Side-chain changes in a minibinder against an alcohol dehydrogenase-like domain

A lone tyrosine stands among the valines and alanines of the binding site on this target, an alcohol dehydrogenase-like N-terminal domain-containing protein from Actinomycetes. All structures and outcomes here are computed, not measured.

Target sequence: MRAVQFATFGGPEVLAPVALPRPEPGPGQVRVLVAVAGVNAVDGKLRSGAMEQIMPLALPHVPGSEVAGVVTAVGDGAEAEVGDAVFGWADTGGYAEQALMSTWLAN

Starting minibinder, 94 residues: MFLVEIFKLSDDEFPLIILELDEDEPEPERITRRVSERALRRVLEFLIEKTGFGMAEELAEKFIEKAKENGEYEFKANANTSLEEIERVIEENN

The binder's fourth strand and adjoining loop make backbone hydrogen bonds with target A35, A37 and V39, while its first and fourth strands meet the tyrosine, Y95. Each round changes the parent sequence, meaning the best design so far, and is compared with it.

Round 1. F75M, in strand 4, leaves the prediction level. Phenylalanine and methionine alike only graze target V36, A37, G38 and Y95, so the ring probably contributes little. The parent sequence stays.

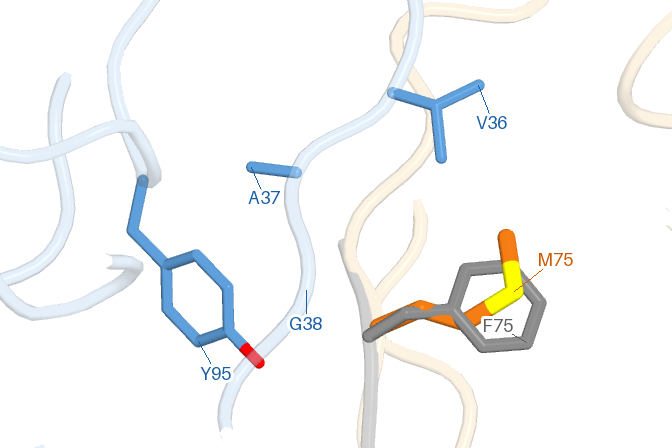
F75M beside target V36, A37, G38 and Y95, with the old side chain gray, the new one orange and target residues blue. In every panel, a dashed line is a polar contact in that particular model; the text counts only contacts that most of the models share.

Round 2. E5K, in strand 1, is computed to be neutral and is not kept. Either side chain just brushes target P12. Binder K76 and N78 lose hydrogen bonds to the backbone of target G94 and A96, respectively, at no evident cost.

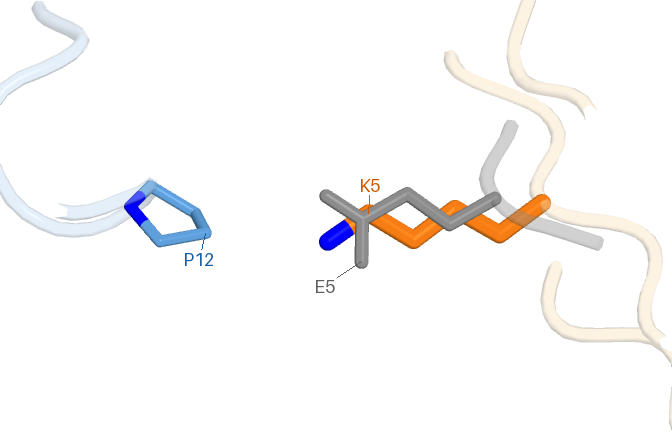
E5K beside target P12.

Round 3. E23P, in a loop, makes no appreciable difference to the modelled interface. Glutamate rests against target R2, and proline extends the contact to P17 and V18. The wider footprint brings no predicted gain, so glutamate stays.

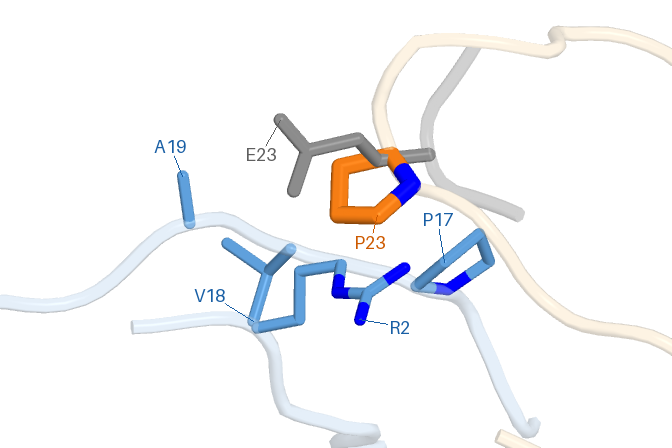
E23P with target R2, P17, V18 and A19.

Round 4. E74K, in strand 4, is computed to be unfavorable and is dropped. Glutamate forms a salt bridge with target R47 and a hydrogen bond with Y95. The variant cannot be placed reliably, but a positive charge facing arginine is a plausible cause.

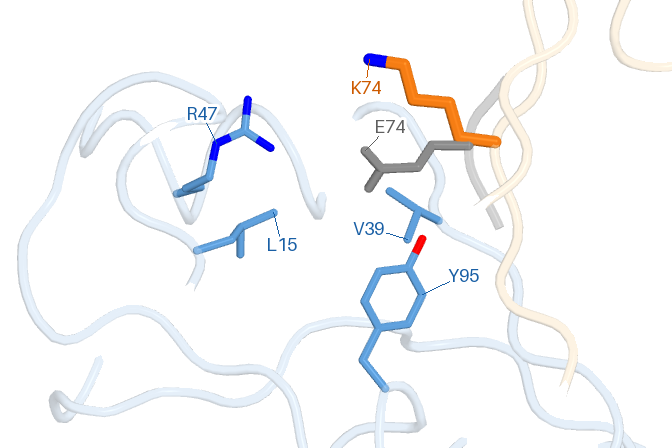
E74K with target L15, V39, R47 and Y95.

Round 5. F53H, in a loop, comes out behind in the prediction. Phenylalanine covers target A35, A68, G69 and A85, whereas the variant's binding geometry is uncertain. The smaller, more polar histidine probably suits this nonpolar patch less well.

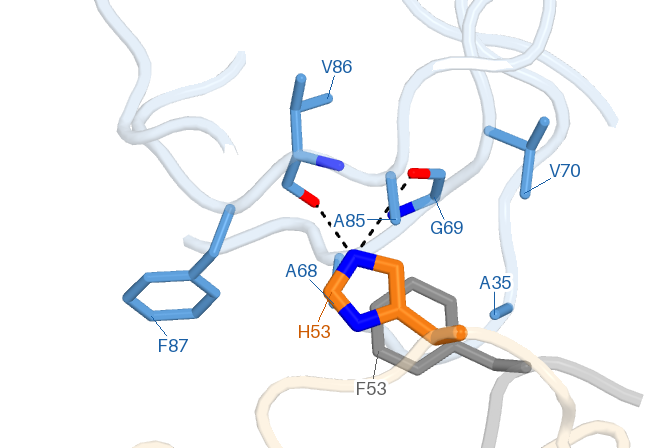
F53H near target A35, A68, G69 and A85.

Round 6. With E23H, the modelled interaction holds steady. Histidine keeps the loop's contact with target R2 and adds P17. Strand 1 gains contacts with target V4, P12 and L15, while binder M1 and N78 lose theirs with target A96. The change is not kept.

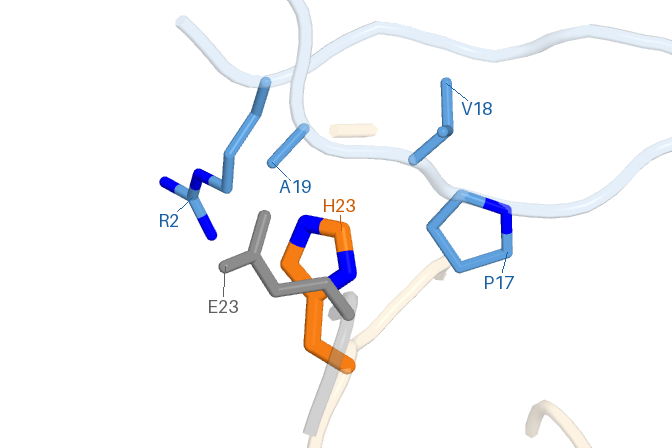
E23H with target R2, P17, V18 and A19.

Round 7. L21V in strand 2, I48E and T51I in helix 1, and F53W together make the modelled interaction weaker. In the parent sequence, L21 meets target V4, I48 grazes target V36, and T51 and F53 share target A35. A charge near nonpolar surface or an oversized ring could be responsible, but no dependable structure emerges and the changes cannot be separated.

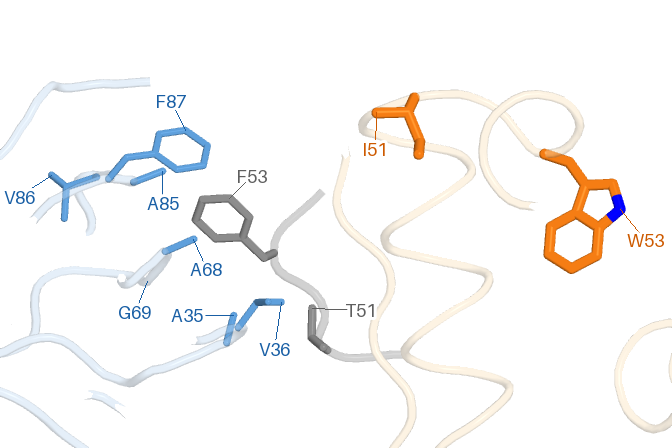
F53W and T51I, overlaid on the parent pose, near target A35, V36, A68 and A85.

Round 8. F53Y comes out even in the prediction. Tyrosine covers the same patch as phenylalanine, also touching target V86 and hydrogen-bonding to its backbone. A six-membered aromatic ring appears sufficient with or without the hydroxyl, and F53 remains.

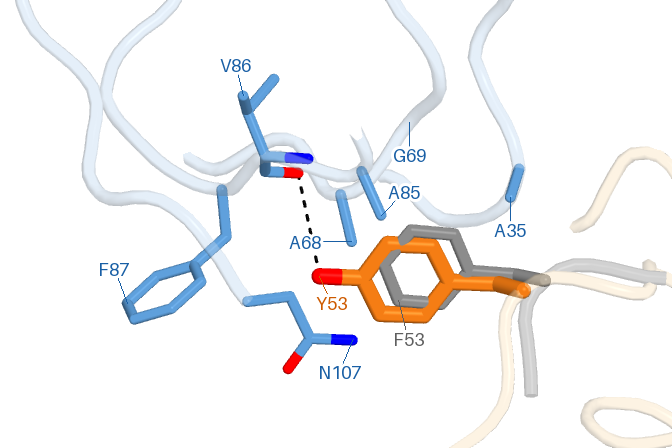
F53Y near target A35, A68, G69, A85 and V86.

Round 9. With N78R, in the loop after strand 4, the modelled interface deteriorates. Asparagine hydrogen-bonds to the backbone of target V34 and A96, and its own backbone pairs with A35. The variant has no trustworthy placement; a long, charged side chain may be hard to accommodate here.

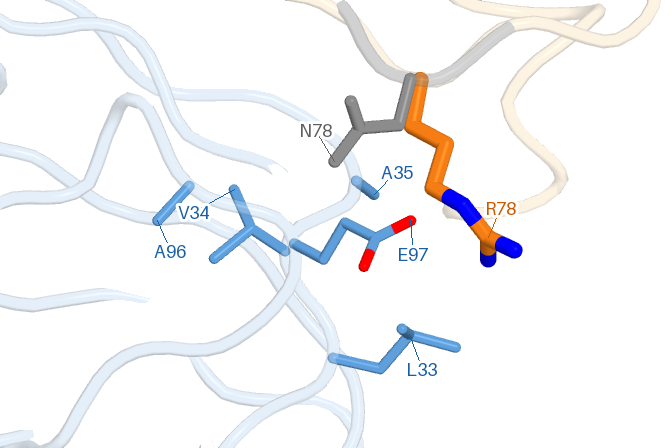
N78R with target V34, A35, A96 and E97.

Round 10. With K76L, in strand 4, the modelled interface improves greatly. Leucine retains the backbone pairing with target A37 and the packing against Y95, but gives up lysine's hydrogen bonds to the G94 and A96 backbone. No new contact explains the gain. Leucine may avoid the cost of stripping water from a charge in largely nonpolar surroundings. This variant becomes the parent sequence.

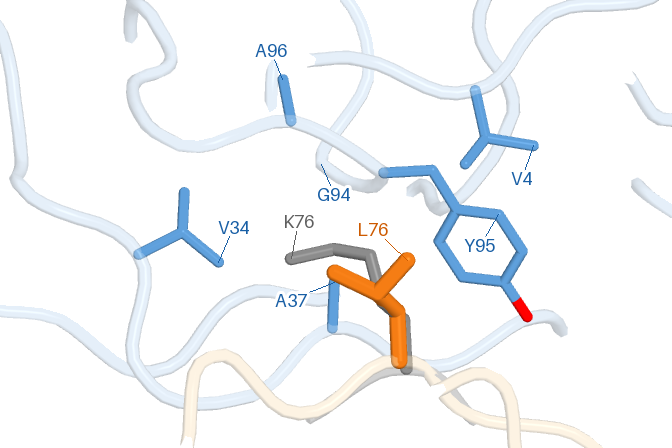
K76L among target V4, A37, G94, Y95 and A96.

Round 11. L21V, E23D, I48F and T51I together come out far behind in the prediction. The shorter aspartate loosens the loop's contact with target P17, while the other positions keep similar contacts. Binder F63 and F75 even gain packing against target V36. The contacts do not account for so large a decline, and the set is discarded.

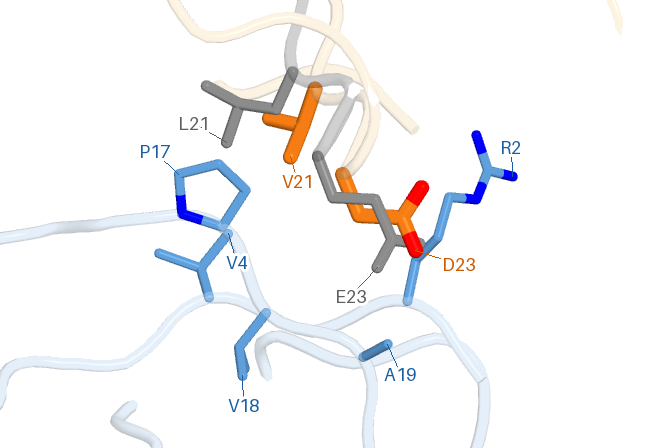
E23D and L21V with target R2, V4, P17 and V18.

Round 12. M1Q, D22Y, F75M and N78W together are computed to be strongly unfavorable. Beforehand, M1 in strand 1 lies against target R2 and A96, loop residue D22 skims target P17, and N78 bonds to the target backbone. The new contacts cannot be assigned reliably. F75M alone is neutral in the starting design, which casts suspicion on the others without singling one out.

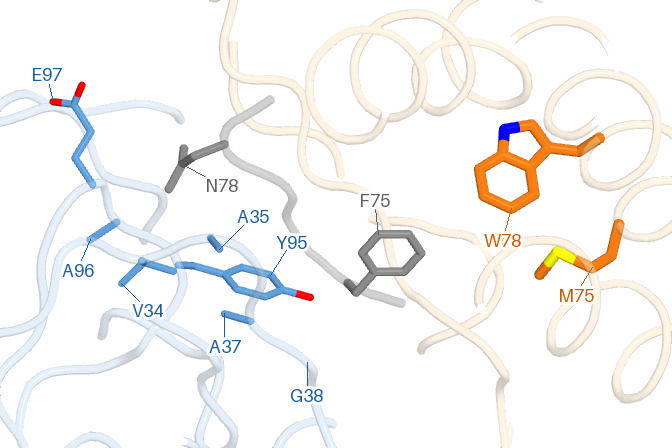
N78W and F75M, overlaid on the parent pose, near target V34, A37, Y95 and A96.

Round 13. E74K, now alongside L76, makes the modelled interaction weaker. Backbone pairing with target V39 survives, but the salt bridge to R47 disappears, as do the hydrogen bond and packing with Y95. This supports the inference that glutamate's side chain matters beyond the strand pairing.

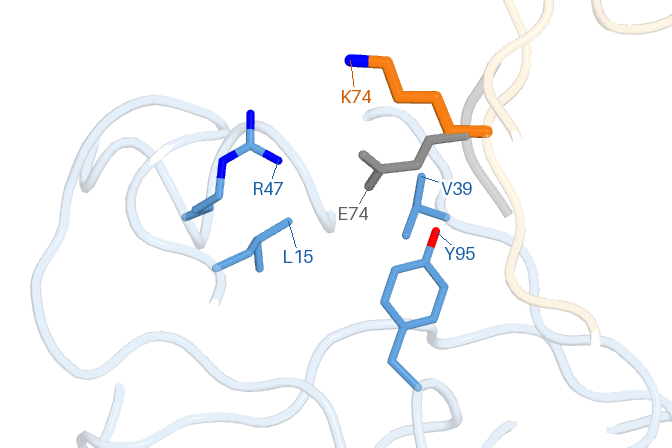
E74K beside target L15, V39, R47 and Y95.

Round 14. N78F makes the modelled interaction stronger and enters the parent sequence. Phenylalanine preserves the backbone pairing with target A35 and trades asparagine's side-chain hydrogen bonds for packing against R2, V34, A96 and E97. Binder M1 shifts from target A96 to V4 and P17, and binder L76 also reaches target V4. Given the arginine result, the benefit seems to come from nonpolar coverage rather than size alone.

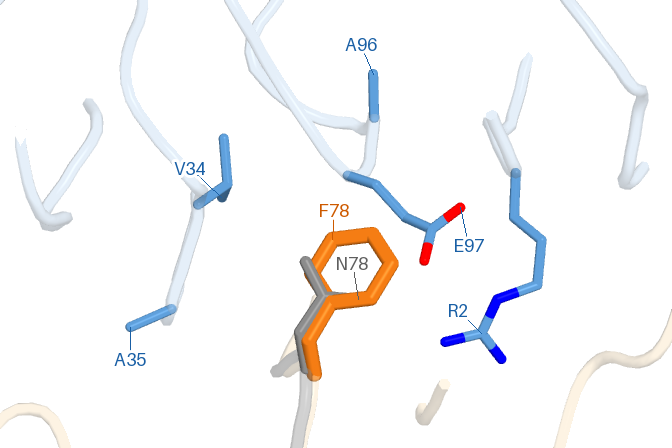
N78F among target R2, V34, A35, A96 and E97.

Round 15. I48L, in helix 1, is computed to be neutral. Leucine settles against target V36, which isoleucine only grazes, and binder F63 joins it there. Closer packing on this valine brings no evident benefit, so I48 stays.

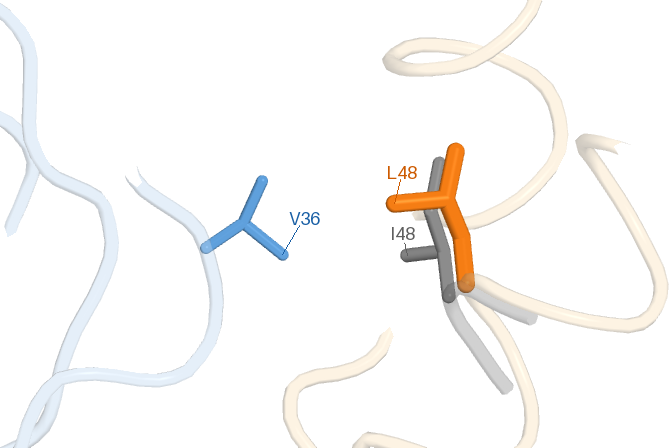
I48L beside target V36.

Round 16. With L76F, the modelled interface deteriorates sharply. Like leucine, phenylalanine touches target V4 and Y95 and pairs with A37, though binder M1 loses target P17. These similar contacts leave the drop largely unexplained; the bigger, rigid ring may crowd the paired strands. Leucine is retained.

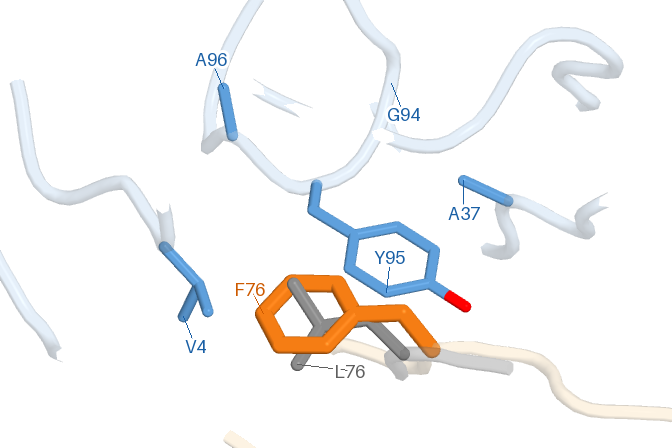
L76F among target V4, A37, G94, Y95 and A96.

Round 17. L19K, G54P, M55G and L59I together come out ahead in the prediction, and all are carried forward. In the loop, P54 gains contact with target A85, while G55 gives up methionine's contact with target F87. In helix 2, I59 meets target F87 as leucine does, and position 19 in strand 2 still has no lasting contact. Elsewhere, binder E23, F53 and F63 gain target P17, N107 and V36, respectively. Proline and glycine may reshape the loop, but no single change can be credited.

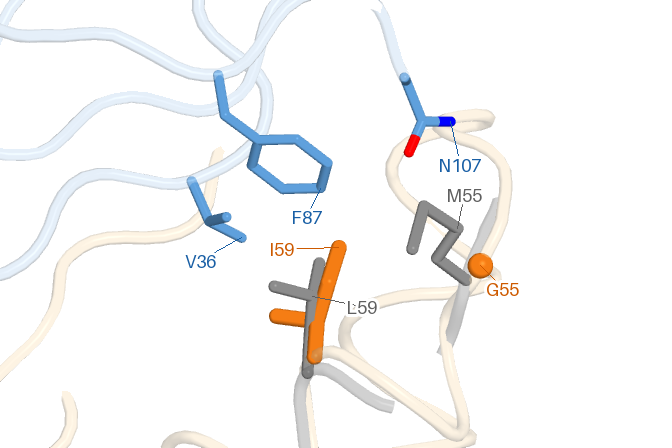
L59I and M55G with target V36, F87 and N107.

Round 18. F63M, in helix 2, leaves the modelled interaction about the same. Methionine scarcely reaches target V36, where the ring rests, while binder F75 picks up that contact and perhaps compensates. The parent sequence stands.

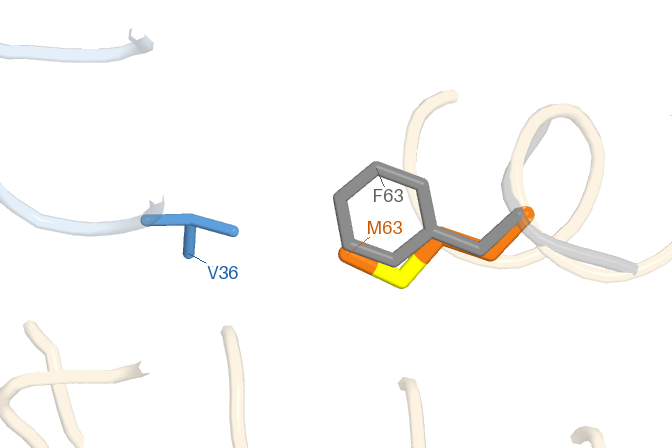
F63M beside target V36.

The best design is that of round 17, carrying L19K, G54P, M55G, L59I, K76L and N78F. It comes out far ahead of the start in the prediction, with a confidently modelled interface.

Final sequence: MFLVEIFKLSDDEFPLIIKELDEDEPEPERITRRVSERALRRVLEFLIEKTGFPGAEEIAEKFIEKAKENGEYEFLAFANTSLEEIERVIEENN

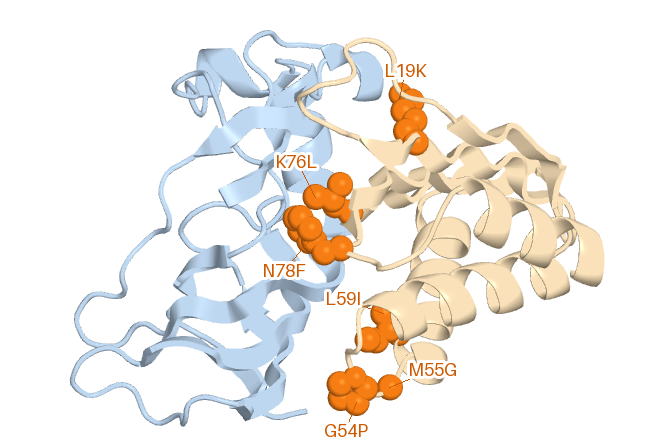
The final complex, with the target pale blue, the binder pale orange and side chains that differ from the start as orange spheres.

Against this target, the predictions favor a binder that pairs its backbone with target A35, A37 and V39 and presents suitable side chains along that stretch. Binder position 74 does best with glutamate, facing target R47 and Y95. Position 76 favors a medium aliphatic side chain, leucine, against target V4 and Y95, and position 78 favors phenylalanine against target R2, V34, A96 and E97. At binder position 53, phenylalanine or tyrosine suits the target's alanine- and glycine-rich patch. K19, P54, G55 and I59 in the binder are supported only as a group.

The predictions disfavor lysine at 74, lysine or phenylalanine at 76, arginine at 78 and histidine at 53. The single changes tried at binder positions 5, 23, 48, 63 and 75 matter little, even when they add contacts. Matching charge, polarity and size along the paired strand appears to count for more than widening the interface.